User: The site on this Toprim domain-containing protein poses a mixed chemical problem: greasy methionine, isoleucine and phenylalanine side chains lie close to charged and polar ones, and a binder has to accommodate both kinds.

The target sequence is MGNILNFMLTDQIRSMKREAEALPDLVVVVEGKKDKAVLEYFGFKNVIEIAGKPLEEVVDEVKEFKEAAILTDFDDEGRRKASRLAKLFNSLGIKNYFHLRRKFKRLFKVCKVEELFSLIKLLGDDYYGETCSIHDKIFNRSRIFMRRNSRKARCNRGYIRPD

The starting minibinder is SPEFRREALAFHDRFAEKVEDQPEDARTKRLARELLARAREKIEAGEATEEALREMMGFAVRNEDLSDIMDEVLDELAQ

The predicted pose of the binder on its target:
């Protein structure tokens, strides 16, 4: 099954890179440095870190843009931050591109964008478009990355897995 | 490659089985059956296996339930 897992991970990476290519003027709000590095790897040009700043300061950095996406953590706290930022964006007439948040979660099944940081370091900046010689390495990473039980458990505090 | 095609068929057949077991409306199931049947034909022919997989993945990503089913199948096949 390694060949199919490598194909799917490669295609998911390409799909997110295509989002960034299609949306060069989109601003993306993330929590910290590792999250920013992940999105820059995908090619997003305008990435802003919350990094403990007051949300008013974050909004000031975003208000020059017509459209924003919110990629805070996918756990309860991160969802609350996303909801709060979305309300602030709406009050300022900034469109919330919620599709990107939903797509990122569905494609990668992570609780934090930064969880991809080690993967992008392994793949390098020029991975896009290659049917690459690192397929076997990606295969093992794909199985580990898509870990059976951790995706459901780690995104909700107190969540009890059904299996 | 023959190995890749065999893997793709195993994924397809398991995914199709789980999609049929979902409590989805008739329209959604009809669309899924048509897409999955066409995808299976491409995989069996051996000339468009990657295209078929991309179509199935694109279909699955549209819906959280389908995306979860796809992950469940991948987890089962990776064991």
């Amino acid at each position: 099954m390694g060949n199919i897992l490598n194909f799917m991970l490669t295609d998911q990476i390409r799909s997110m890179k295509r989002e960034a290519e299609a949306l060069p003027d989109l601003v993306v709000v993330v929590e910290g440095k590792k999250d920013k590095a992940v999105l820059e790897y995908f090619g997003f040009k305008n990435v802003i870190e919350i990094a403990g700043k007051p949300l008013e300061e974050v909004v000031d950095e975003v208000k020059e843009f017509k459209e924003a996406a919110i990629l805070t953590d996918f756990d309860d706290e991160g969802r609350r931050k996303a909801s709060r930022l979305a309300k602030l964006f709406n009050s300022l007439g900034i469109k919330n591109y919620f599709h990107l948040r939903r797509k990122f979660k569905r494609l990668f099944k992570v609780c934090k964008v930064e969880e991809l940081f080690s993967l992008i370091k392994l793949l390098g900046d020029d991975y896009y478009g290659e049917t690459c010689s690192i397929h076997d390495k990606i295969f093992n990473r794909s199985r580990i990355f898509m870990r059976r039980n951790s995706r459901k458990a780690r995104c909700n505090r107190g969540y009890i897995r059904p299996d | 490659s023959p190995e890749f095609r065999r893997e793709a068929l195993a994924f397809h057949d398991r995914f199709a089985e789980k999609v049929e077991d979902q409590p989805e409306d008739a329209r959604t199931k009809r669309l899924a059956r048509e897409l999955l049947a066409r995808a299976r034909e491409k995989i069996e022919a051996g000339e468009a296996t990657e295209e078929a997989l991309r179509e199935m993945m694109g279909f699955a990503v549209r819906n959280e339930d389908l995306s979860d089913i796809m992950d469940e199948v991948l987890d089962e096949l990776a064991q």

How do they fit together?

Model: All structures and binding outcomes here come from computation, not measurement. The binder's first and third helices cover target Ile4, Phe7 and Met8. Its fourth helix reaches target Leu5 and Met146 and pairs acidic side chains with target Lys109. Each step is compared with the working design, the best so far.

User: How would F4H with L74I change the binder's engagement with the target?

Model: It greatly weakens predicted engagement, so neither substitution stays. Binder Phe4, in the first helix, rests against target Asn3, Ile4 and Phe7, while binder Leu74, in the fourth, meets target Leu5, Met8 and Met146. The variant cannot be placed reliably. Histidine is more polar than phenylalanine and isoleucine branches nearer the backbone than leucine, so either could disturb the fit.

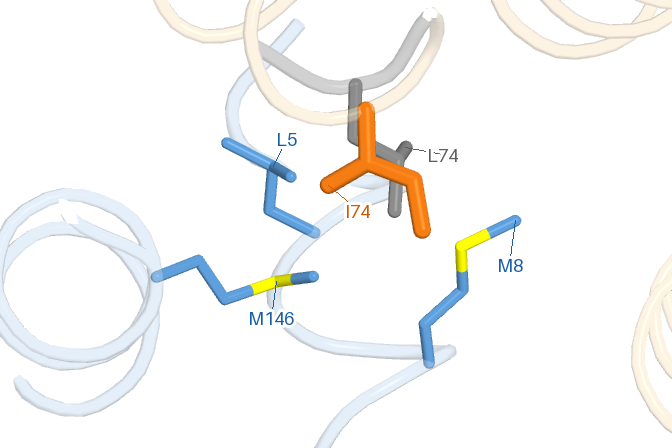
L74I beside target Leu5, Met8 and Met146, with the variant laid onto the earlier pose, the old side chain gray, the new one orange and target residues blue. Each close-up shows one of several predicted models, with close polar atoms joined by dashes; the text follows the consensus of the predictions, so the two can differ.

User: Comment on whether F4V favours or disfavours binding.

Model: It disfavours predicted binding and is set aside. Again no dependable pose emerges. Valine is hydrophobic but probably too short to span target Asn3, Ile4 and Phe7 as the ring does.

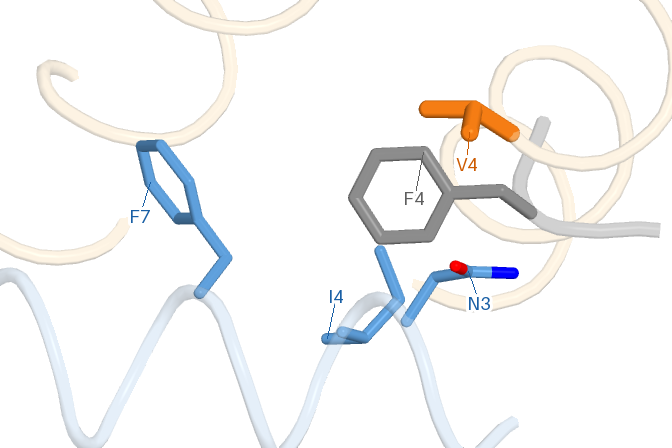
F4V with target Asn3, Ile4 and Phe7.

User: Does M57Q with N63H improve binding?

Model: Yes, the predictions say so, and both enter the working design. Binder Met57, in the third helix, lies against target Phe7, Met8 and Asp11. Glutamine keeps the Met8 contact and hydrogen bonds to target Asp11 and Gln12, which suggests that an amide suits this border between greasy and polar surface. Binder loop residue 63 only grazes target Arg106, before and after. The contacts point toward Gln57, but the pair's effects cannot be separated.

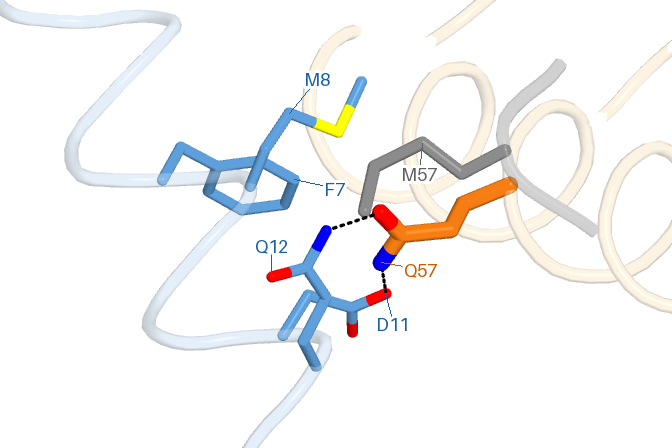
M57Q with target Phe7, Met8, Asp11 and Gln12.

User: True or false: Q57F would cost the binder some of its binding.

Model: True, predicted binding is lost, and Gln57 stays. The ring meets target Phe7 and Met8 but cannot make the hydrogen bonds to Asp11 and Gln12. Binder Phe11 also loses touch with target Ile4 and Met8. Hydrophobic bulk seems a poor exchange for the amide.

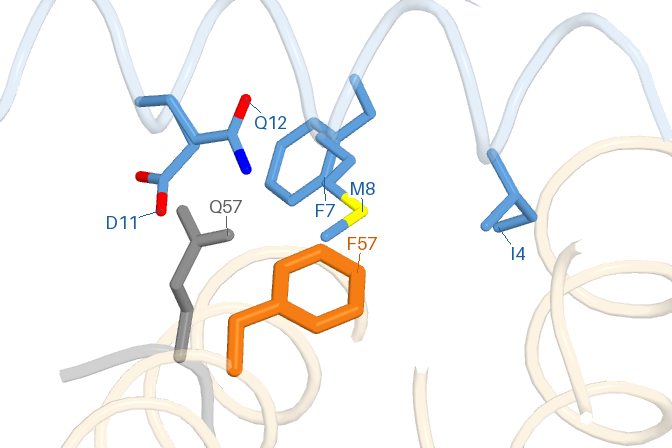
Q57F with target Ile4, Phe7, Met8, Asp11 and Gln12.

User: Describe the change in affinity resulting from R54Q.

Model: Predicted affinity holds steady, so Arg54 remains. This third-helix residue touches target Phe7 and Asp11, with its positive charge near target Arg14. Glutamine keeps those contacts without the charge, and binder Gln57 settles against Asp11. Any repulsion from Arg14 appears to cost little.

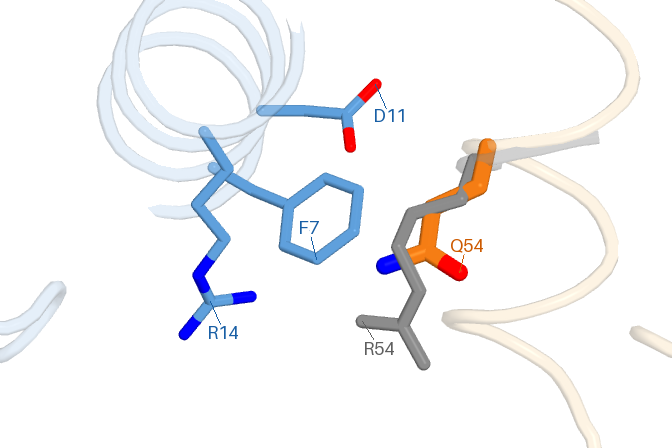
R54Q with target Phe7, Asp11 and Arg14.

User: What's the binding outcome of E7H with L74W?

Model: A large predicted reduction, and both are dropped. Binder Glu7, in the first helix, sits against target Met1, Asn3 and Ile4, hydrogen bonding to the backbone of the latter two. The variant's position on the target is uncertain. Histidine might break those bonds, or tryptophan might crowd target Leu5, Met8 and Met146, where leucine fits.

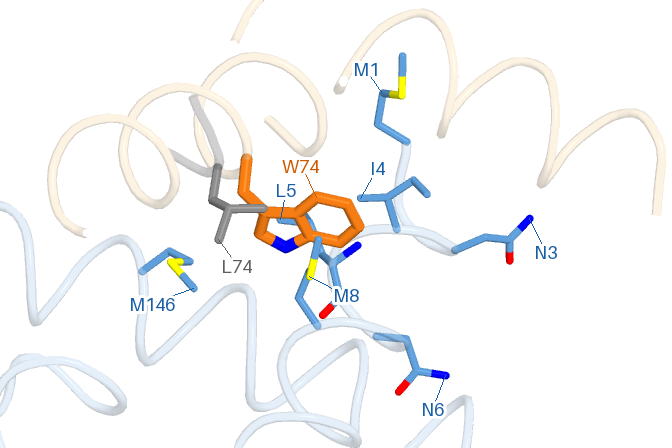
L74W, with the variant laid onto the earlier pose, near target Met1, Asn3, Ile4, Leu5, Asn6, Met8 and Met146.

User: How would L53F with E64Y change engagement?

Model: Modelled engagement weakens sharply, so neither is kept. In the third helix, binder Phe53 reaches target Ile4 and Met8 as well as the Phe7 that leucine touches. In the fourth, Tyr64 loses glutamate's faint contact with target Arg106. Binder Val61 gains contact with Arg106, but binder Gln57 loses its hydrogen bonds to Asp11 and Gln12, and binder Phe11 leaves Met8. The larger ring may displace its neighbours, though the tyrosine could share the blame.

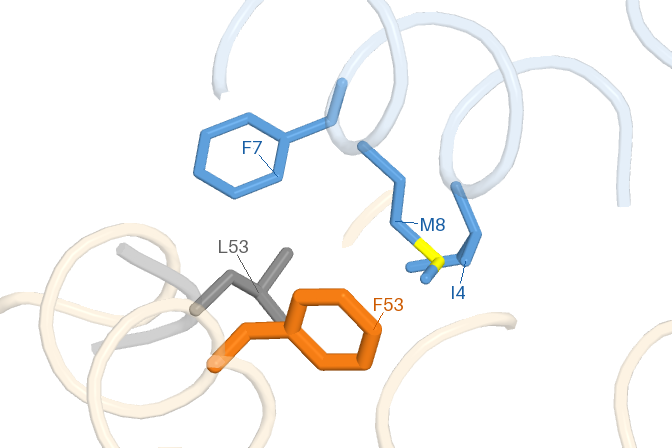
L53F with target Ile4, Phe7 and Met8.

User: Does R54G favour or disfavour binding?

Model: It does neither in the predictions, and the working design keeps arginine. Glycine scarcely reaches target Phe7 and Asp11. With both glutamine and glycine tolerated, the side chain at binder position 54 seems to contribute little overall, despite lying at the interface.

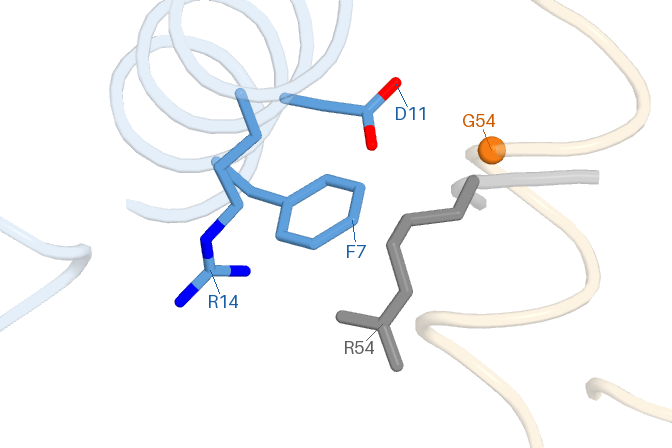
R54G with target Phe7, Asp11 and Arg14.

User: Does L74K improve binding?

Model: Yes, predicted binding improves, and Lys74 is carried forward. It keeps leucine's contacts with target Leu5, Met8 and Met146, plausibly because its flexible hydrocarbon stem can lie along them while the charged tip stays solvated. Binder Gln57 gains a hydrogen bond to the target Met8 backbone, and the backbone of binder Ala78 gains one to target Arg143, while binder Glu7 loses its bond to the target Asn3 backbone. The benefit may come from this reseating.

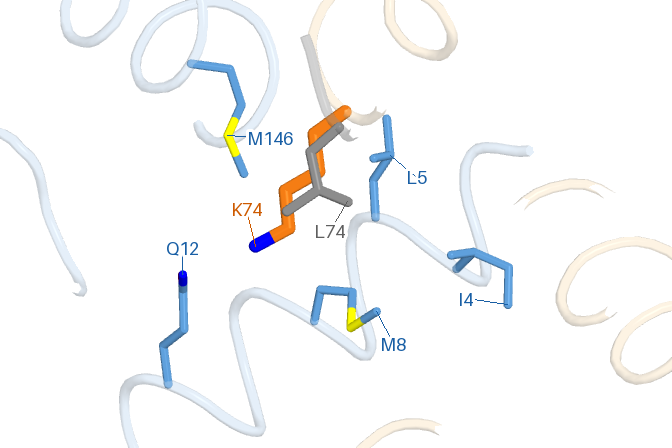
L74K with target Ile4, Leu5, Met8, Gln12 and Met146.

User: True or false: E7Q with L31R would cost some binding.

Model: False; predicted binding is retained, but without a gain neither is adopted. Binder Glu7 now touches target Met1 and Ile4 and bonds to both backbones, whereas glutamine holds only Ile4. Binder position 31, in the second helix, stays clear of the target with either residue. The bond from binder Ala78 to target Arg143 also disappears, at no evident cost.

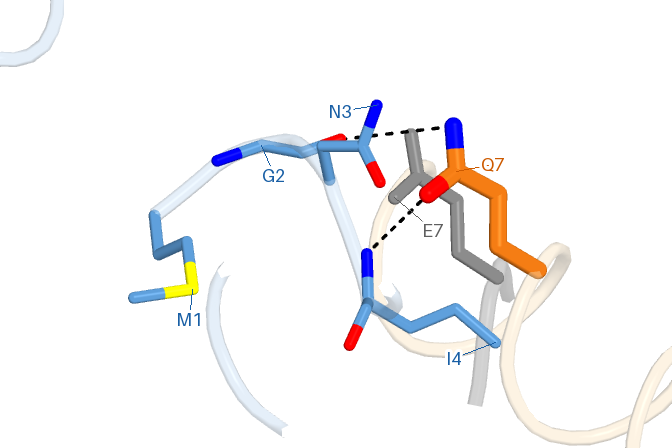
E7Q with target Met1, Gly2, Asn3 and Ile4.

User: Describe the change in affinity from E17R.

Model: Computed affinity stays about level, and Glu17 remains. This first-helix position has no lasting target contact with either charge, which probably explains the indifference. Binder Ala78 again loses its bond to target Arg143, so that bond looks dispensable.

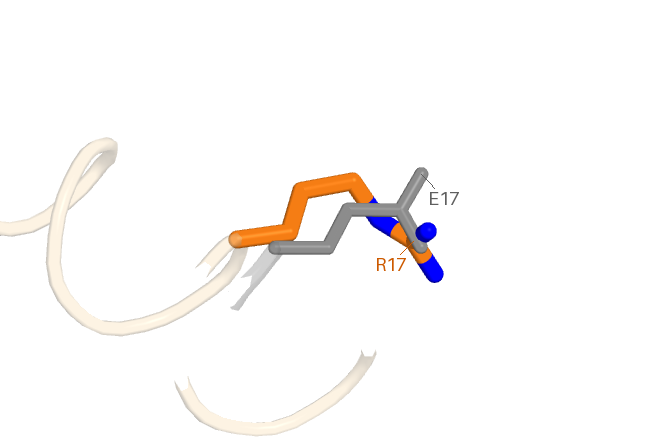
E17R, with no target residue close enough to be drawn.

User: What's the outcome of E7Q alone?

Model: No meaningful shift is predicted, so Glu7 stays. Glutamine again gives up target Met1 but keeps the contact and backbone hydrogen bond with Ile4. The negative charge appears unnecessary when an amide can bond in its place.

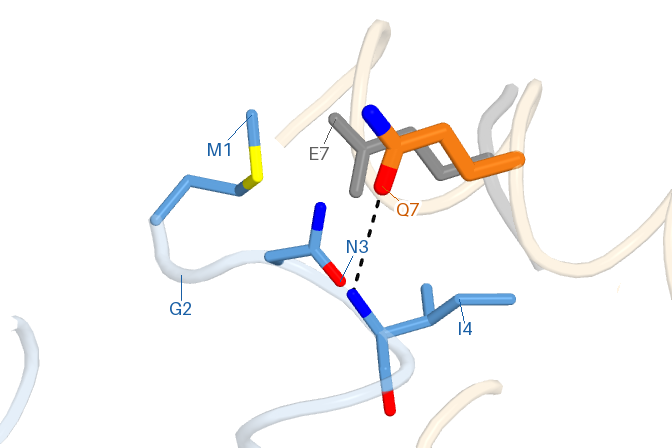
E7Q alongside target Met1, Gly2, Asn3 and Ile4.

User: How would P2A with Q22A change engagement?

Model: They leave predicted engagement essentially unchanged and are not adopted. Binder Pro2 lies early in the first helix and Gln22 in a loop. Neither they nor the alanines engage the target, so there is presumably little to gain or lose.

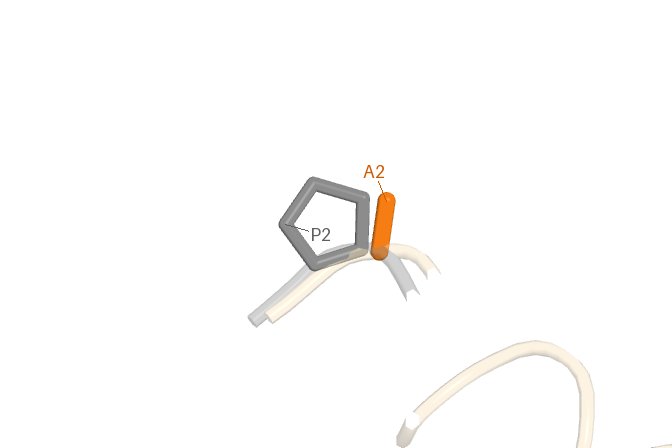
P2A, with no target residue near enough to be drawn.

User: Comment on whether S67T favours or disfavours binding.

Model: It is predicted to disfavour binding, so Ser67 is retained. This fourth-helix serine hydrogen bonds to the target Arg106 backbone, and to target Lys109 through both its side chain and its backbone. Threonine only brushes those residues. It still has a hydroxyl, but its extra methyl group probably prevents the close approach these bonds need.

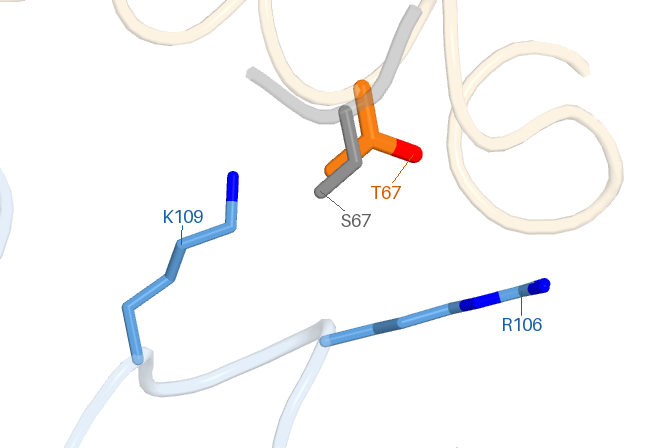
S67T with target Arg106 and Lys109.

User: Does F4V improve binding in the current working design?

Model: No, it makes predicted binding worse, and Phe4 stays. This time there is a pose to inspect: valine touches target Asn3 but loses Ile4 and Phe7. Binder Glu7 gains hydrogen bonds to Asn3, and binder Arg54 forms a salt bridge with target Asp11, yet these apparently cannot replace the ring's hydrophobic coverage.

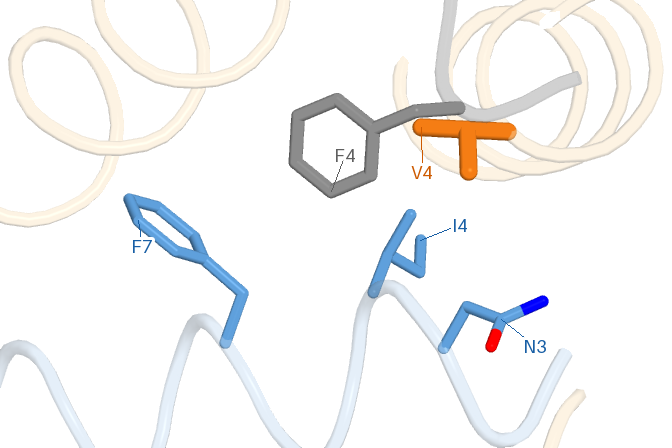
F4V beside target Asn3, Ile4 and Phe7.

User: True or false: A8K would cost some binding.

Model: True, much of the predicted binding is lost, and the substitution is discarded. Binder Ala8, in the first helix, only just reaches target Ile4. With lysine there is no trustworthy pose, so contacts cannot supply the reason. A long, charged side chain may lack room beside this greasy patch.

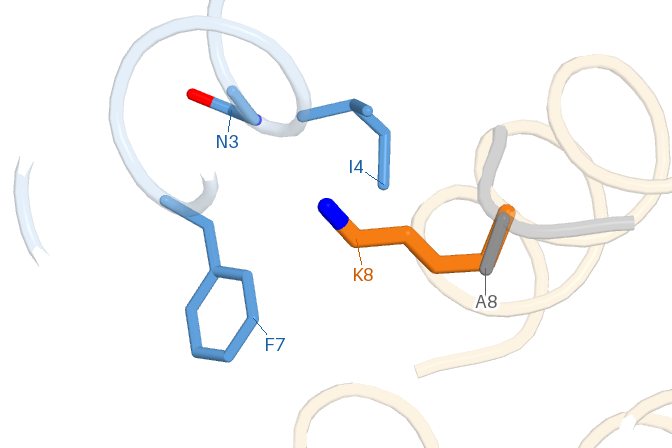
A8K, with the variant laid onto the earlier pose, near target Asn3, Ile4 and Phe7.

User: Describe the change in affinity resulting from D71S.

Model: Predicted affinity rises, and Ser71 joins the working design. Binder Asp71, in the fourth helix, forms a salt bridge with target Lys109, whereas serine only skims target Lys109, Asn149 and Ser150. Binder Glu64 now lies against target Arg106 and forms a salt bridge with it, while hydrogen bonds from binder Gln57 to target Gln12 and from binder Ser67 to the Arg106 backbone lapse. The smaller residue may let the helix settle differently, though these exchanges do not clearly explain the gain.

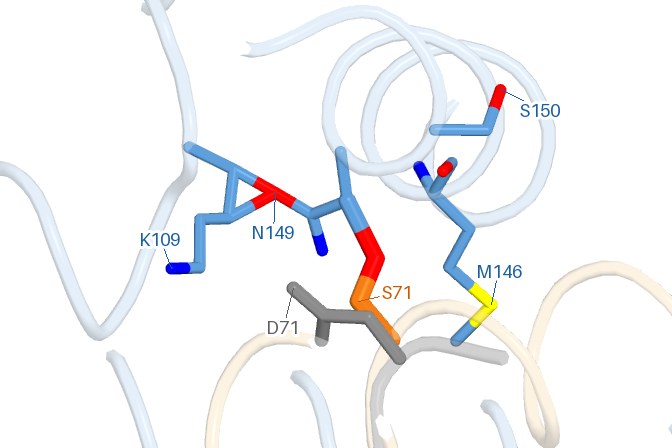
D71S with target Lys109, Met146, Asn149 and Ser150.

User: Which design is best overall?

Model: The one carrying M57Q, N63H, L74K and D71S. Its predicted binding is far better than the starting design's, and its interface is modelled with confidence.

Its sequence is SPEFRREALAFHDRFAEKVEDQPEDARTKRLARELLARAREKIEAGEATEEALREMQGFAVRHEDLSDIMSEVKDELAQ

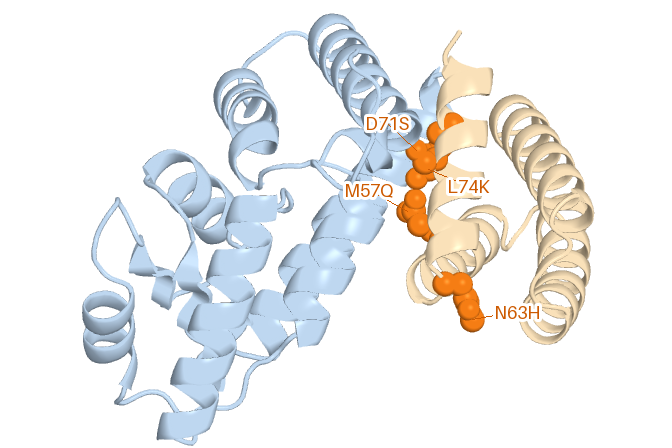
The whole final complex, with the target pale blue, the binder pale orange and side chains that differ from the start as orange spheres.

User: What does this target want from a binder?

Model: The predictions favour hydrophobic cover over target Ile4, Phe7 and Met8, supplied by binder Phe4, Phe11 and Leu53. At the edge of that patch, they favour glutamine at binder position 57, touching target Met8 and hydrogen bonding to its backbone and to Asp11. Binder position 74 does best with lysine, long and flexible, against target Leu5, Met8 and Met146.

Around target Arg106 and Lys109, the favoured arrangement has backbone hydrogen bonds from binder Val61 and Arg62, salt bridges from binder Glu64 and Asp68, and small serines at 67 and 71. Binder position 7 accepts glutamate or glutamine for bonding to the target Ile4 backbone, and position 54 is permissive.

On the binder, the predictions argue against valine at 4, lysine at 8, phenylalanine at 57 and threonine at 67. F4H with L74I, E7H with L74W, and L53F with E64Y fare poorly as pairs, with individual blame unresolved. Throughout, extra contacts or salt bridges do not by themselves mean stronger predicted binding.